User: The target is a DUF2203 family protein from a Deltaproteobacteria bacterium.

Target sequence: MSGMAPRRFTIEEANTLIPRLEMLMERLQRTVLVARSAVHEAEVEPAIRTTVDVLRVRPELAPYVAEIESTVAEIEQLGCQFKGIDLGLVDFLGERAGRPVLLCWQYGEKSIGFWHAIDEGFADRRAFPVAVTPPLQ

Starting minibinder: MVKITEEELEKIEKFLESLSPPVAQFLISLGMDIILGSPPEYFKELKKVFKILKKIFKKLAEKMYIDTSQFEEFDKKLKEEE

In silico complex, binder last:
Amino acid sequence: MSGMAPRRFTIEEANTLIPRLEMLMERLQRTVLVARSAVHEAEVEPAIRTTVDVLRVRPELAPYVAEIESTVAEIEQLGCQFKGIDLGLVDFLGERAGRPVLLCWQYGEKSIGFWHAIDEGFADRRAFPVAVTPPLQ
Amino acid sequence: MVKITEEELEKIEKFLESLSPPVAQFLISLGMDIILGSPPEYFKELKKVFKILKKIFKKLAEKMYIDTSQFEEFDKKLKEEE
């Protein structure tokens, strides 16, 4: 484990990673969807038993759990912070006016367009000022 | 009706606490899907599991941005059955 300060990204650096991040996030979201469908199709037990079995990882879920762990690990190996499956969120540690910020990306966004303070979250994110190049906001 | 033992509840909690946050989030969301689709006759028993899931989900919120809508929905369904 490194004891060095975490890497800071420029918007340009983070944007070079978006195509790969989109591929990894698409894989993650698809795994979750397939696993959810597999549980519903196999449902033959009373709801209580089914809930307990799912929460203890019934054997048919094990490959999906492994794929989720692997995919999130690949995402984080890019140097970003995984912030949740539900909203498809990733943050990159960046800098604005000499202060650390989090560059905020949600799956489906074409490029980094938002940021928030270290102690804020997705709900408080702010757009970057738009350059004269139109589609970045 | 099938009952969840206190021993099973403890095992579920300890297991979920041992998992990486993304896996825990996935499993809890999947479990909540099942709970929300369940007939009201199971709600008293499922509430025992729900309390554990809610407790763990709050800890996950310290590390990830999470959607609480499944939990809010079940809280509403529980109130409707009172």

Every structure and change in binding here is a prediction, not a measurement.

The first step changes the binder's serine 29 to proline, isoleucine 34 to glutamate and methionine 64 to glutamine. What happens?

Model: Ser29 hydrogen-bonds to target Arg36, Ile34 lies against target Thr50, Thr51 and Val54, and Met64 covers target Phe82 through Gly84. The step is predicted to be harmful, so the start remains the baseline. Pro29 loses the hydrogen bond and may strain the second helix, Glu34 leaves target Val54, and Gln64 bonds to target Phe82's backbone.

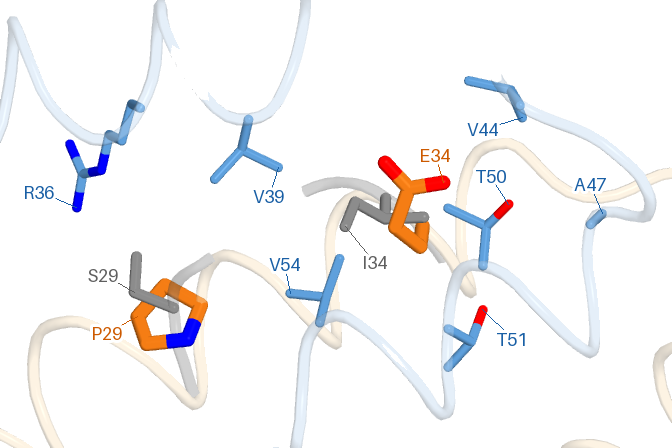
Isoleucine 34 to glutamate and serine 29 to proline near target Arg36, Thr51 and Val54, with old side chains gray, new ones orange and the target blue. Each close-up shows one of several predicted models, with close polar atoms joined by dashes; a bond that most other predictions lack is treated as absent in the text.

User: What about glutamine 25 to phenylalanine and tyrosine 65 to leucine?

Model: Gln25 hydrogen-bonds to target Asp86 and the Ile85 backbone. Tyr65, in a loop, pairs backbones with target Lys83 and rests on target Leu87, Leu89 and Phe122. The pair is predicted to destabilize the complex greatly. Phe25 finds no lasting partner and Leu65 only grazes target Ile118, so two anchors appear lost.

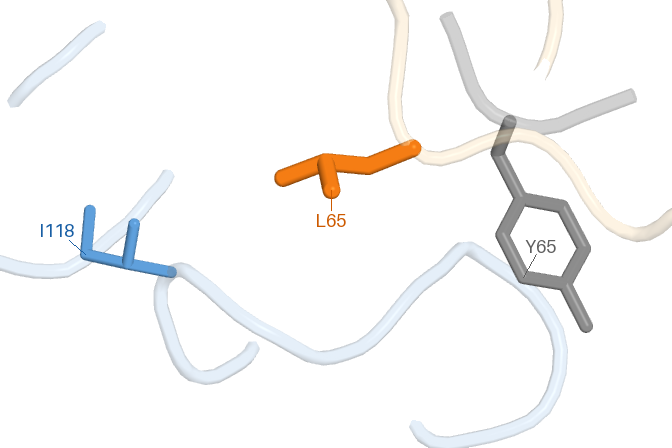
Tyrosine 65 to leucine near target Ile118, with the old binder overlaid on the new pose.

User: Methionine 64 to serine, with aspartate 67 to tyrosine?

Model: Met64 covers target Phe82 through Gly84, and Asp67 touches target Asp86. The result is far inferior by the score. Tyr67 reaches target Leu87, but Ser64 seems too short to replace methionine, and binder Gln25 loses its hydrogen bonds.

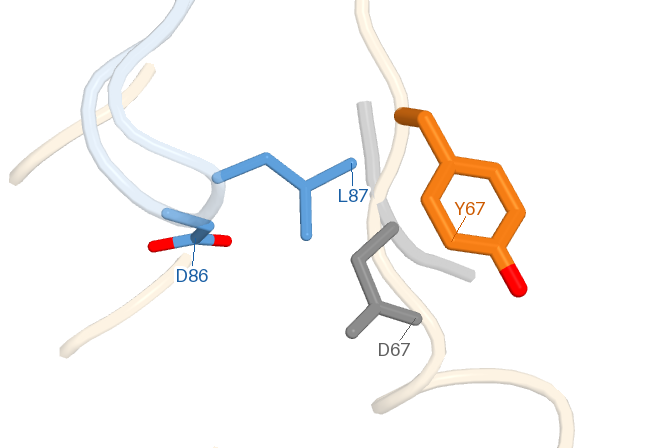
Aspartate 67 to tyrosine beside target Asp86 and Leu87.

User: Isoleucine 4 to valine, glutamine 25 to glutamate and glycine 37 to glutamate?

Model: Ile4 touches target Ile48 and Val52, Gln25 bonds to target Ile85 and Asp86, and Gly37 has no stable contact. This step is predicted to be helpful and becomes the baseline. Val4 keeps target Ile48, and Glu37 brushes target His40. Glu25 accepts hydrogen bonds from the backbone of target Ile85 and Asp86, which may outweigh repulsion from Asp86's charge, though no substitution is tested alone.

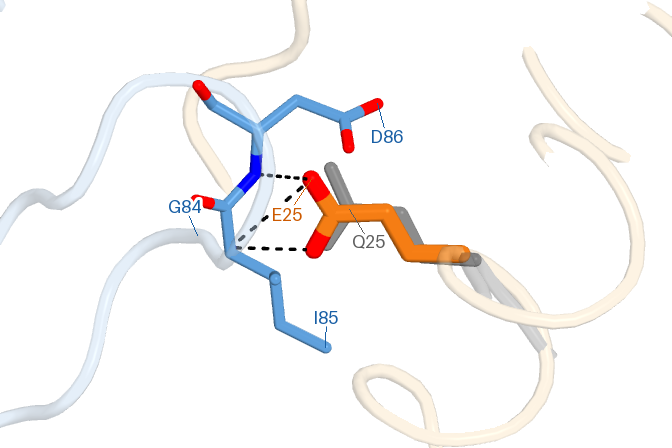
Glutamine 25 to glutamate beside target Gly84, Ile85 and Asp86.

User: Phenylalanine 26 to leucine and serine 38 to phenylalanine?

Model: Phe26 nestles among target Val32, Ala35 and Ile68, while Ser38 skims target Ala47. The change is predicted to be very harmful. Phe38 gains target Ile48, but Leu26 no longer reaches target Ala35, probably underfilling a hydrophobic pocket.

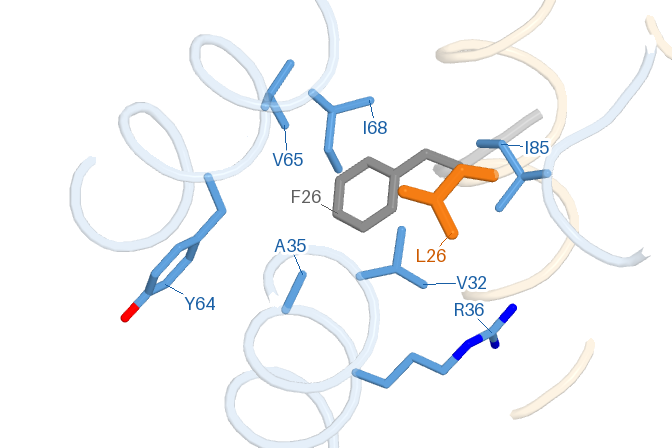
Phenylalanine 26 to leucine among target Val32, Ala35 and Ile68.

User: Serine 29 to threonine and phenylalanine 57 to alanine?

Model: Ser29 hydrogen-bonds to target Arg36; Phe57, in the third helix, has no regular partner. The pair is predicted to stabilize the complex and joins the baseline. Thr29 leans on target Arg36 and bonds to target Asp86, plausibly bridging them. Ala57 stays off the target, though it could contribute indirectly.

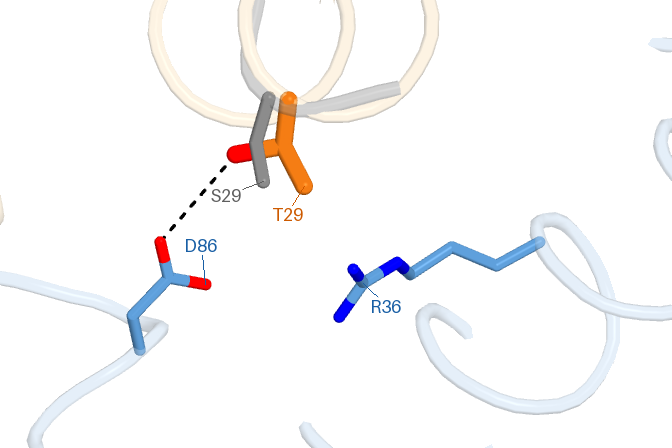
Serine 29 to threonine with target Arg36 and Asp86.

User: Valine 2 to glutamate, valine 23 to alanine and isoleucine 34 to alanine?

Model: Val2 meets target Pro46, Ile48 and Arg49, Val23 meets target Val65 and Glu69, and Ile34 spans a patch including target Val39, Thr51 and Val54. These are predicted to be harmless, but bring no gain, so the baseline stays. Both alanines shed contacts, perhaps offset by Glu2's salt bridge to target Arg49.

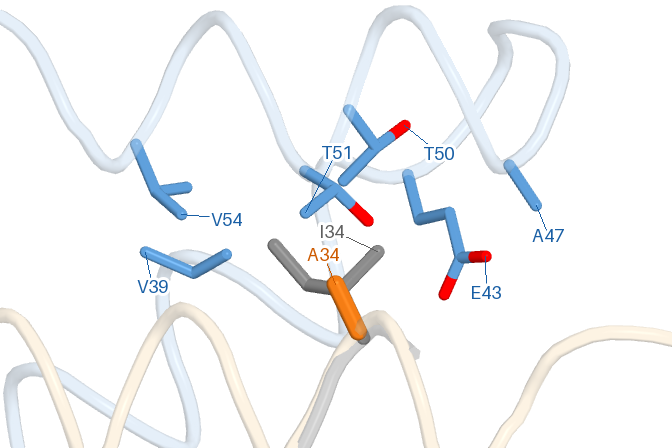
Isoleucine 34 to alanine near target Val39, Thr51 and Val54.

User: Proline 22 to alanine and tyrosine 42 to asparagine?

Model: Pro22 sits against target Val72 and Phe82, and Tyr42 against target Pro46 through Ile48. The variant is level by the score and is not kept. Ala22 retains target Phe82 and Asn42 retains target Ile48, which may be enough.

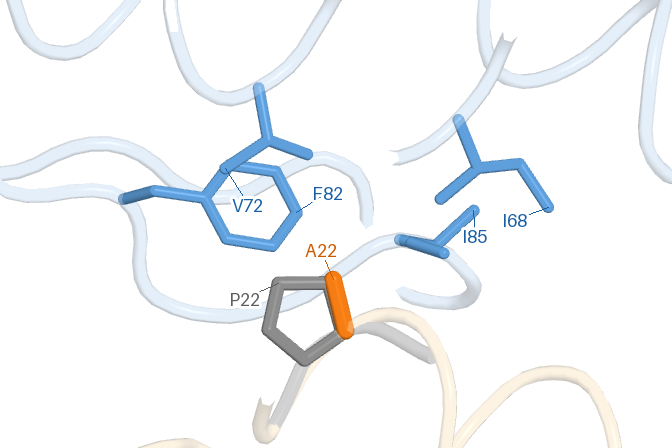
Proline 22 to alanine near target Val72 and Phe82.

User: Valine 23 to phenylalanine and phenylalanine 26 to glutamate?

Model: Val23 touches target Val65 and Glu69, and Phe26 fills the pocket around target Val32 and Ile68. This step is predicted to destabilize the complex severely. No reliable binding arrangement emerges, so new contacts are uncertain. Burying a charge in that pocket is probably costly, and Phe23 may crowd its site.

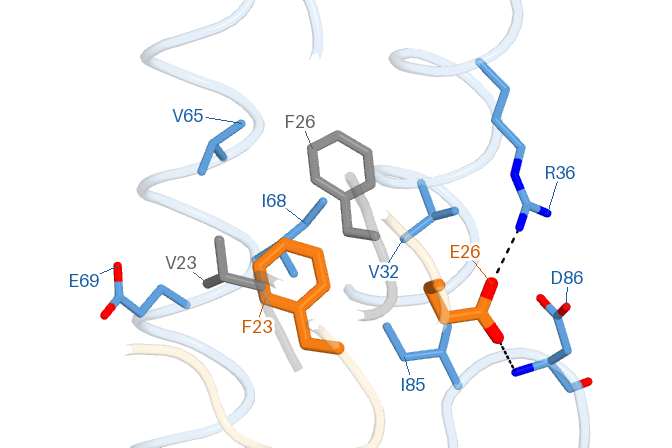
Phenylalanine 26 to glutamate and valine 23 to phenylalanine near target Val32, Val65 and Ile68.

User: Valine 23 to tyrosine and threonine 29 to glutamine?

Model: Val23 rests on target Val65 and Glu69, while Thr29 links target Arg36 and Asp86. By the score, this is much inferior. Tyr23 keeps only target Val65, and Gln29 loses the bond to target Asp86. Both positions may lack room for larger side chains.

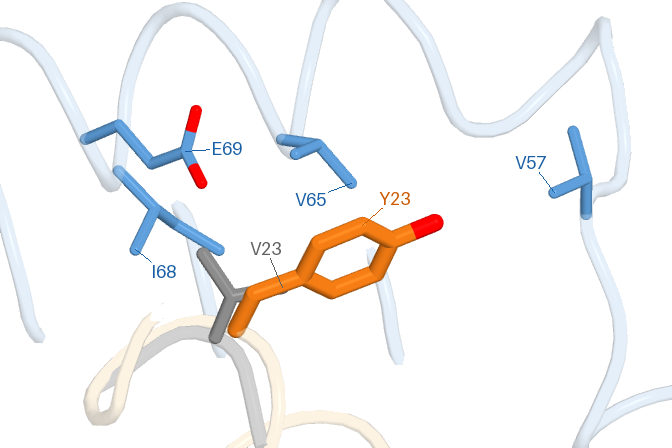
Valine 23 to tyrosine near target Val65 and Glu69.

User: Glutamate 8 to aspartate and isoleucine 12 to lysine?

Model: In the first helix, Glu8 forms a salt bridge with target Arg49, and Ile12 contacts target Val52 and Leu55. The pair is predicted to be harmless, leaving the baseline unchanged. Asp8 loses the bridge and Lys12 shifts to target Thr51, suggesting the original contacts are dispensable.

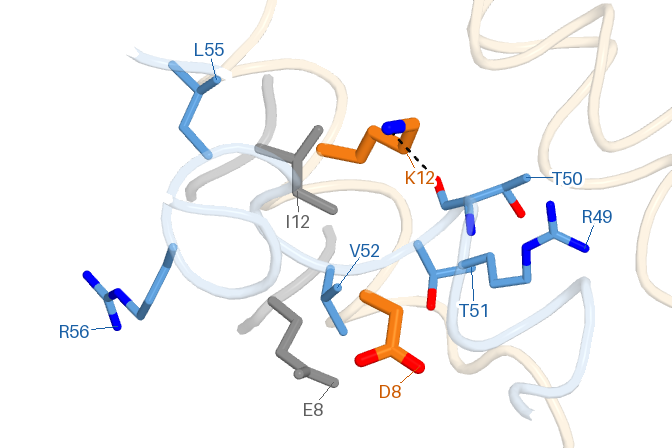
Isoleucine 12 to lysine and glutamate 8 to aspartate near target Arg49, Thr51 and Leu55.

User: Proline 22 to glycine and glutamate 25 to valine?

Model: Pro22 contacts target Val72 and Phe82, and Glu25 holds the backbone of target Ile85 and Asp86. Together they are predicted to be strongly harmful. Gly22 makes only glancing contact and may loosen its helix. Val25 disengages, probably because its side chain, like phenylalanine's, cannot hydrogen-bond.

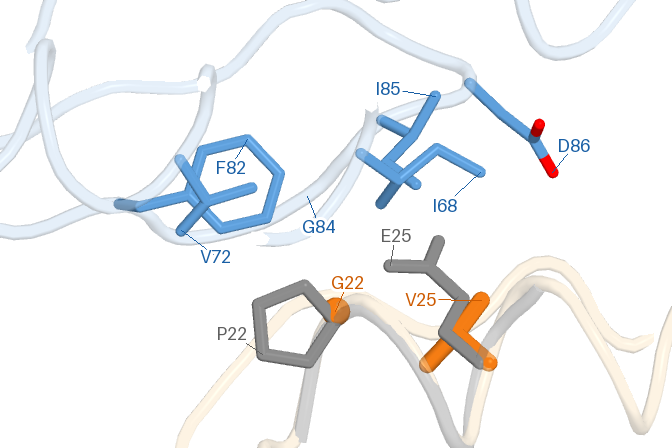
Glutamate 25 to valine and proline 22 to glycine near target Phe82, Ile85 and Asp86.

User: Leucine 27 to phenylalanine, tyrosine 42 to glutamate and leucine 46 to phenylalanine?

Model: Leu27 touches target Val57, while Tyr42 and Leu46 share target Ala47 and Ile48. The step ties by the score and is set aside. Phe27 moves to target Leu61 and Val65, Phe46 adds target Thr51, and Glu42 largely lets go. Gains and losses may cancel.

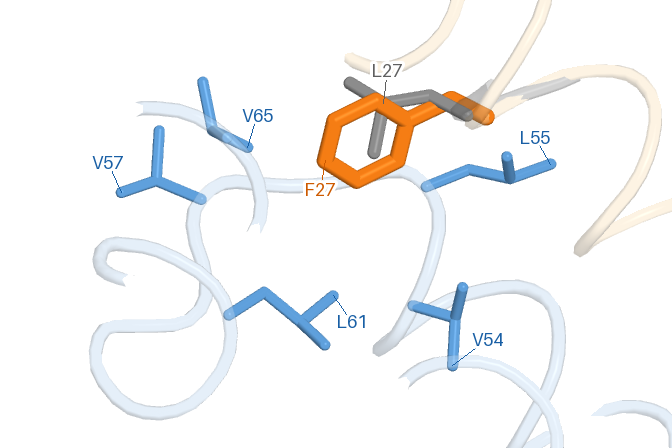
Leucine 27 to phenylalanine near target Val57, Leu61 and Val65.

User: Leucine 30 to aspartate, isoleucine 35 to threonine and leucine 46 to arginine?

Model: Leu30 sits among target Arg36, Val39, Val54 and Leu61, Ile35 touches target Thr51, and Leu46 touches target Ala47 and Ile48. These are predicted to destabilize the complex sharply. Asp30 keeps only faint contact, and Thr35 and Arg46 detach. Polar groups likely suit this mostly hydrophobic surface poorly.

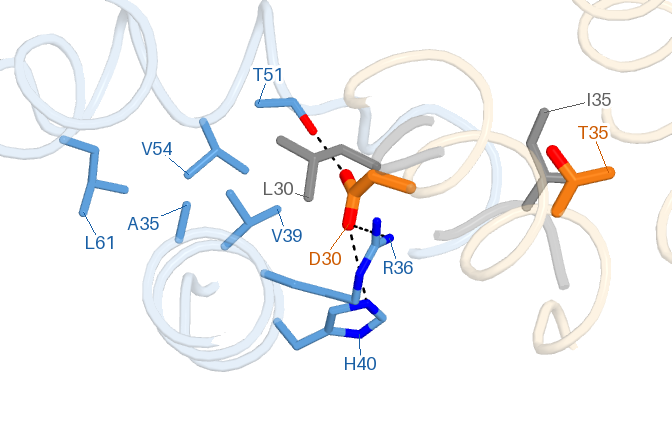
Leucine 30 to aspartate and isoleucine 35 to threonine near target Arg36, Val39 and Thr51.

User: Serine 20 to alanine, phenylalanine 26 to glutamine and leucine 30 to isoleucine?

Model: Ser20 grazes target Glu69, while Phe26 and Leu30 occupy the hydrophobic face from target Val32 to Leu61 and Ile68. The variant is far inferior by the score. Ala20 changes little, and Ile30 loses target Leu61. Gln26 bonds to target Arg36 and Asp86 but vacates much of the pocket, and binder Glu25 leaves target Ile85. The new bonds apparently cannot compensate.

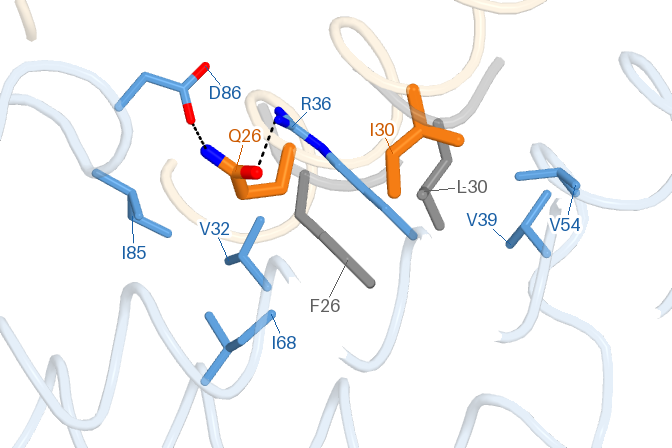
Phenylalanine 26 to glutamine and leucine 30 to isoleucine near target Val32, Arg36 and Asp86.

User: Proline 22 to isoleucine, leucine 27 to isoleucine and tyrosine 65 to phenylalanine?

Model: Pro22 meets target Val72 and Phe82, Leu27 meets target Val57, and Tyr65 holds target Lys83, Leu87 and Leu89. The step is predicted to be harmful. Yet all those contacts persist, and the new residues add target Ile85, Leu55 and Phe122, respectively. Binder Met64 slips off target Phe82, but the contacts offer no clear explanation.

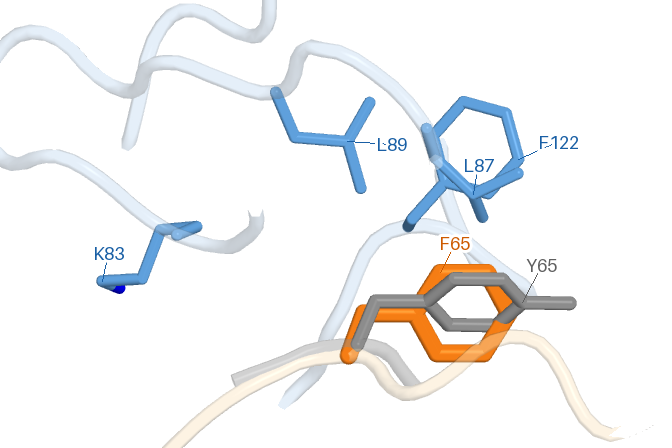
Tyrosine 65 to phenylalanine near target Lys83, Leu87, Leu89 and Phe122.

User: Valine 2 to alanine, valine 4 to leucine and glutamate 8 to glutamine?

Model: Val2 touches target Pro46, Ile48 and Arg49, Val4 skims the same area, and Glu8 pairs with target Arg49. The trio is predicted to be harmless, and the baseline stands. Ala2 recedes, Leu4 settles on target Ile48, and Gln8 gives up the salt bridge, again suggesting a tolerant region.

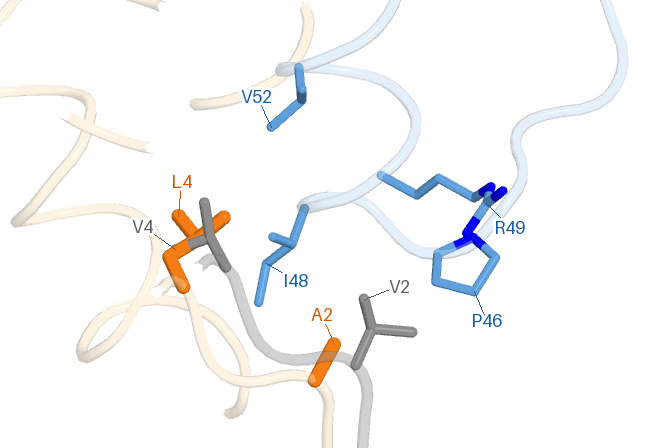
Valine 2 to alanine and valine 4 to leucine near target Ile48 and Arg49.

User: Which design is best overall?

Model: The one carrying isoleucine 4 to valine, glutamine 25 to glutamate, serine 29 to threonine, glycine 37 to glutamate and phenylalanine 57 to alanine. It is far superior to the start by the score, with a confidently modelled interface.

Final sequence: MVKVTEEELEKIEKFLESLSPPVAEFLITLGMDIILESPPEYFKELKKVFKILKKIAKKLAEKMYIDTSQFEEFDKKLKEEE

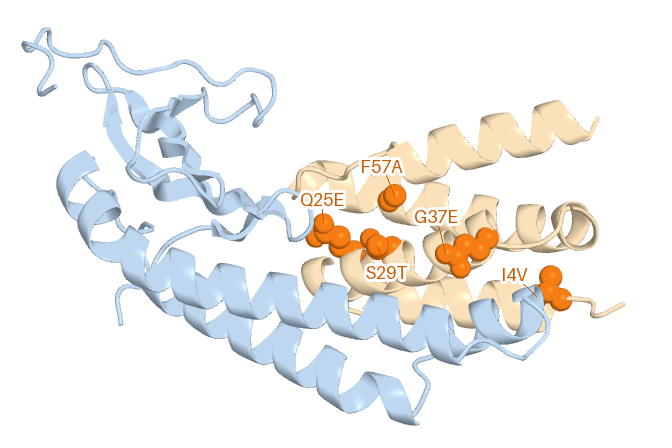
The final complex, with the target pale blue, the binder pale orange and side chains that differ from the start as orange spheres.

User: What does this target want from a binder?

Model: The predictions favor an interface built on the binder's second helix, although grouped substitutions leave individual roles inferred. Phe26 fills the pocket around target Val32, Ala35 and Ile68, with hydrophobic Leu30 alongside. Glu25 accepts hydrogen bonds from the target's Ile85–Asp86 backbone, and small, polar Thr29 links target Arg36 and Asp86. In the binder's loop, Met64 and Tyr65 supply bulk against target Phe82, Lys83, Leu87 and Leu89.

Binder positions 2, 4, 8, 12 and 42 appear tolerant, and alanine is acceptable at 22, 23 and 34. The predictions argue against smaller or polar residues at 26 and 64, charge at 30, hydrophobic residues at 25, aromatic rings at 23, proline or glutamine at 29, and leucine at 65.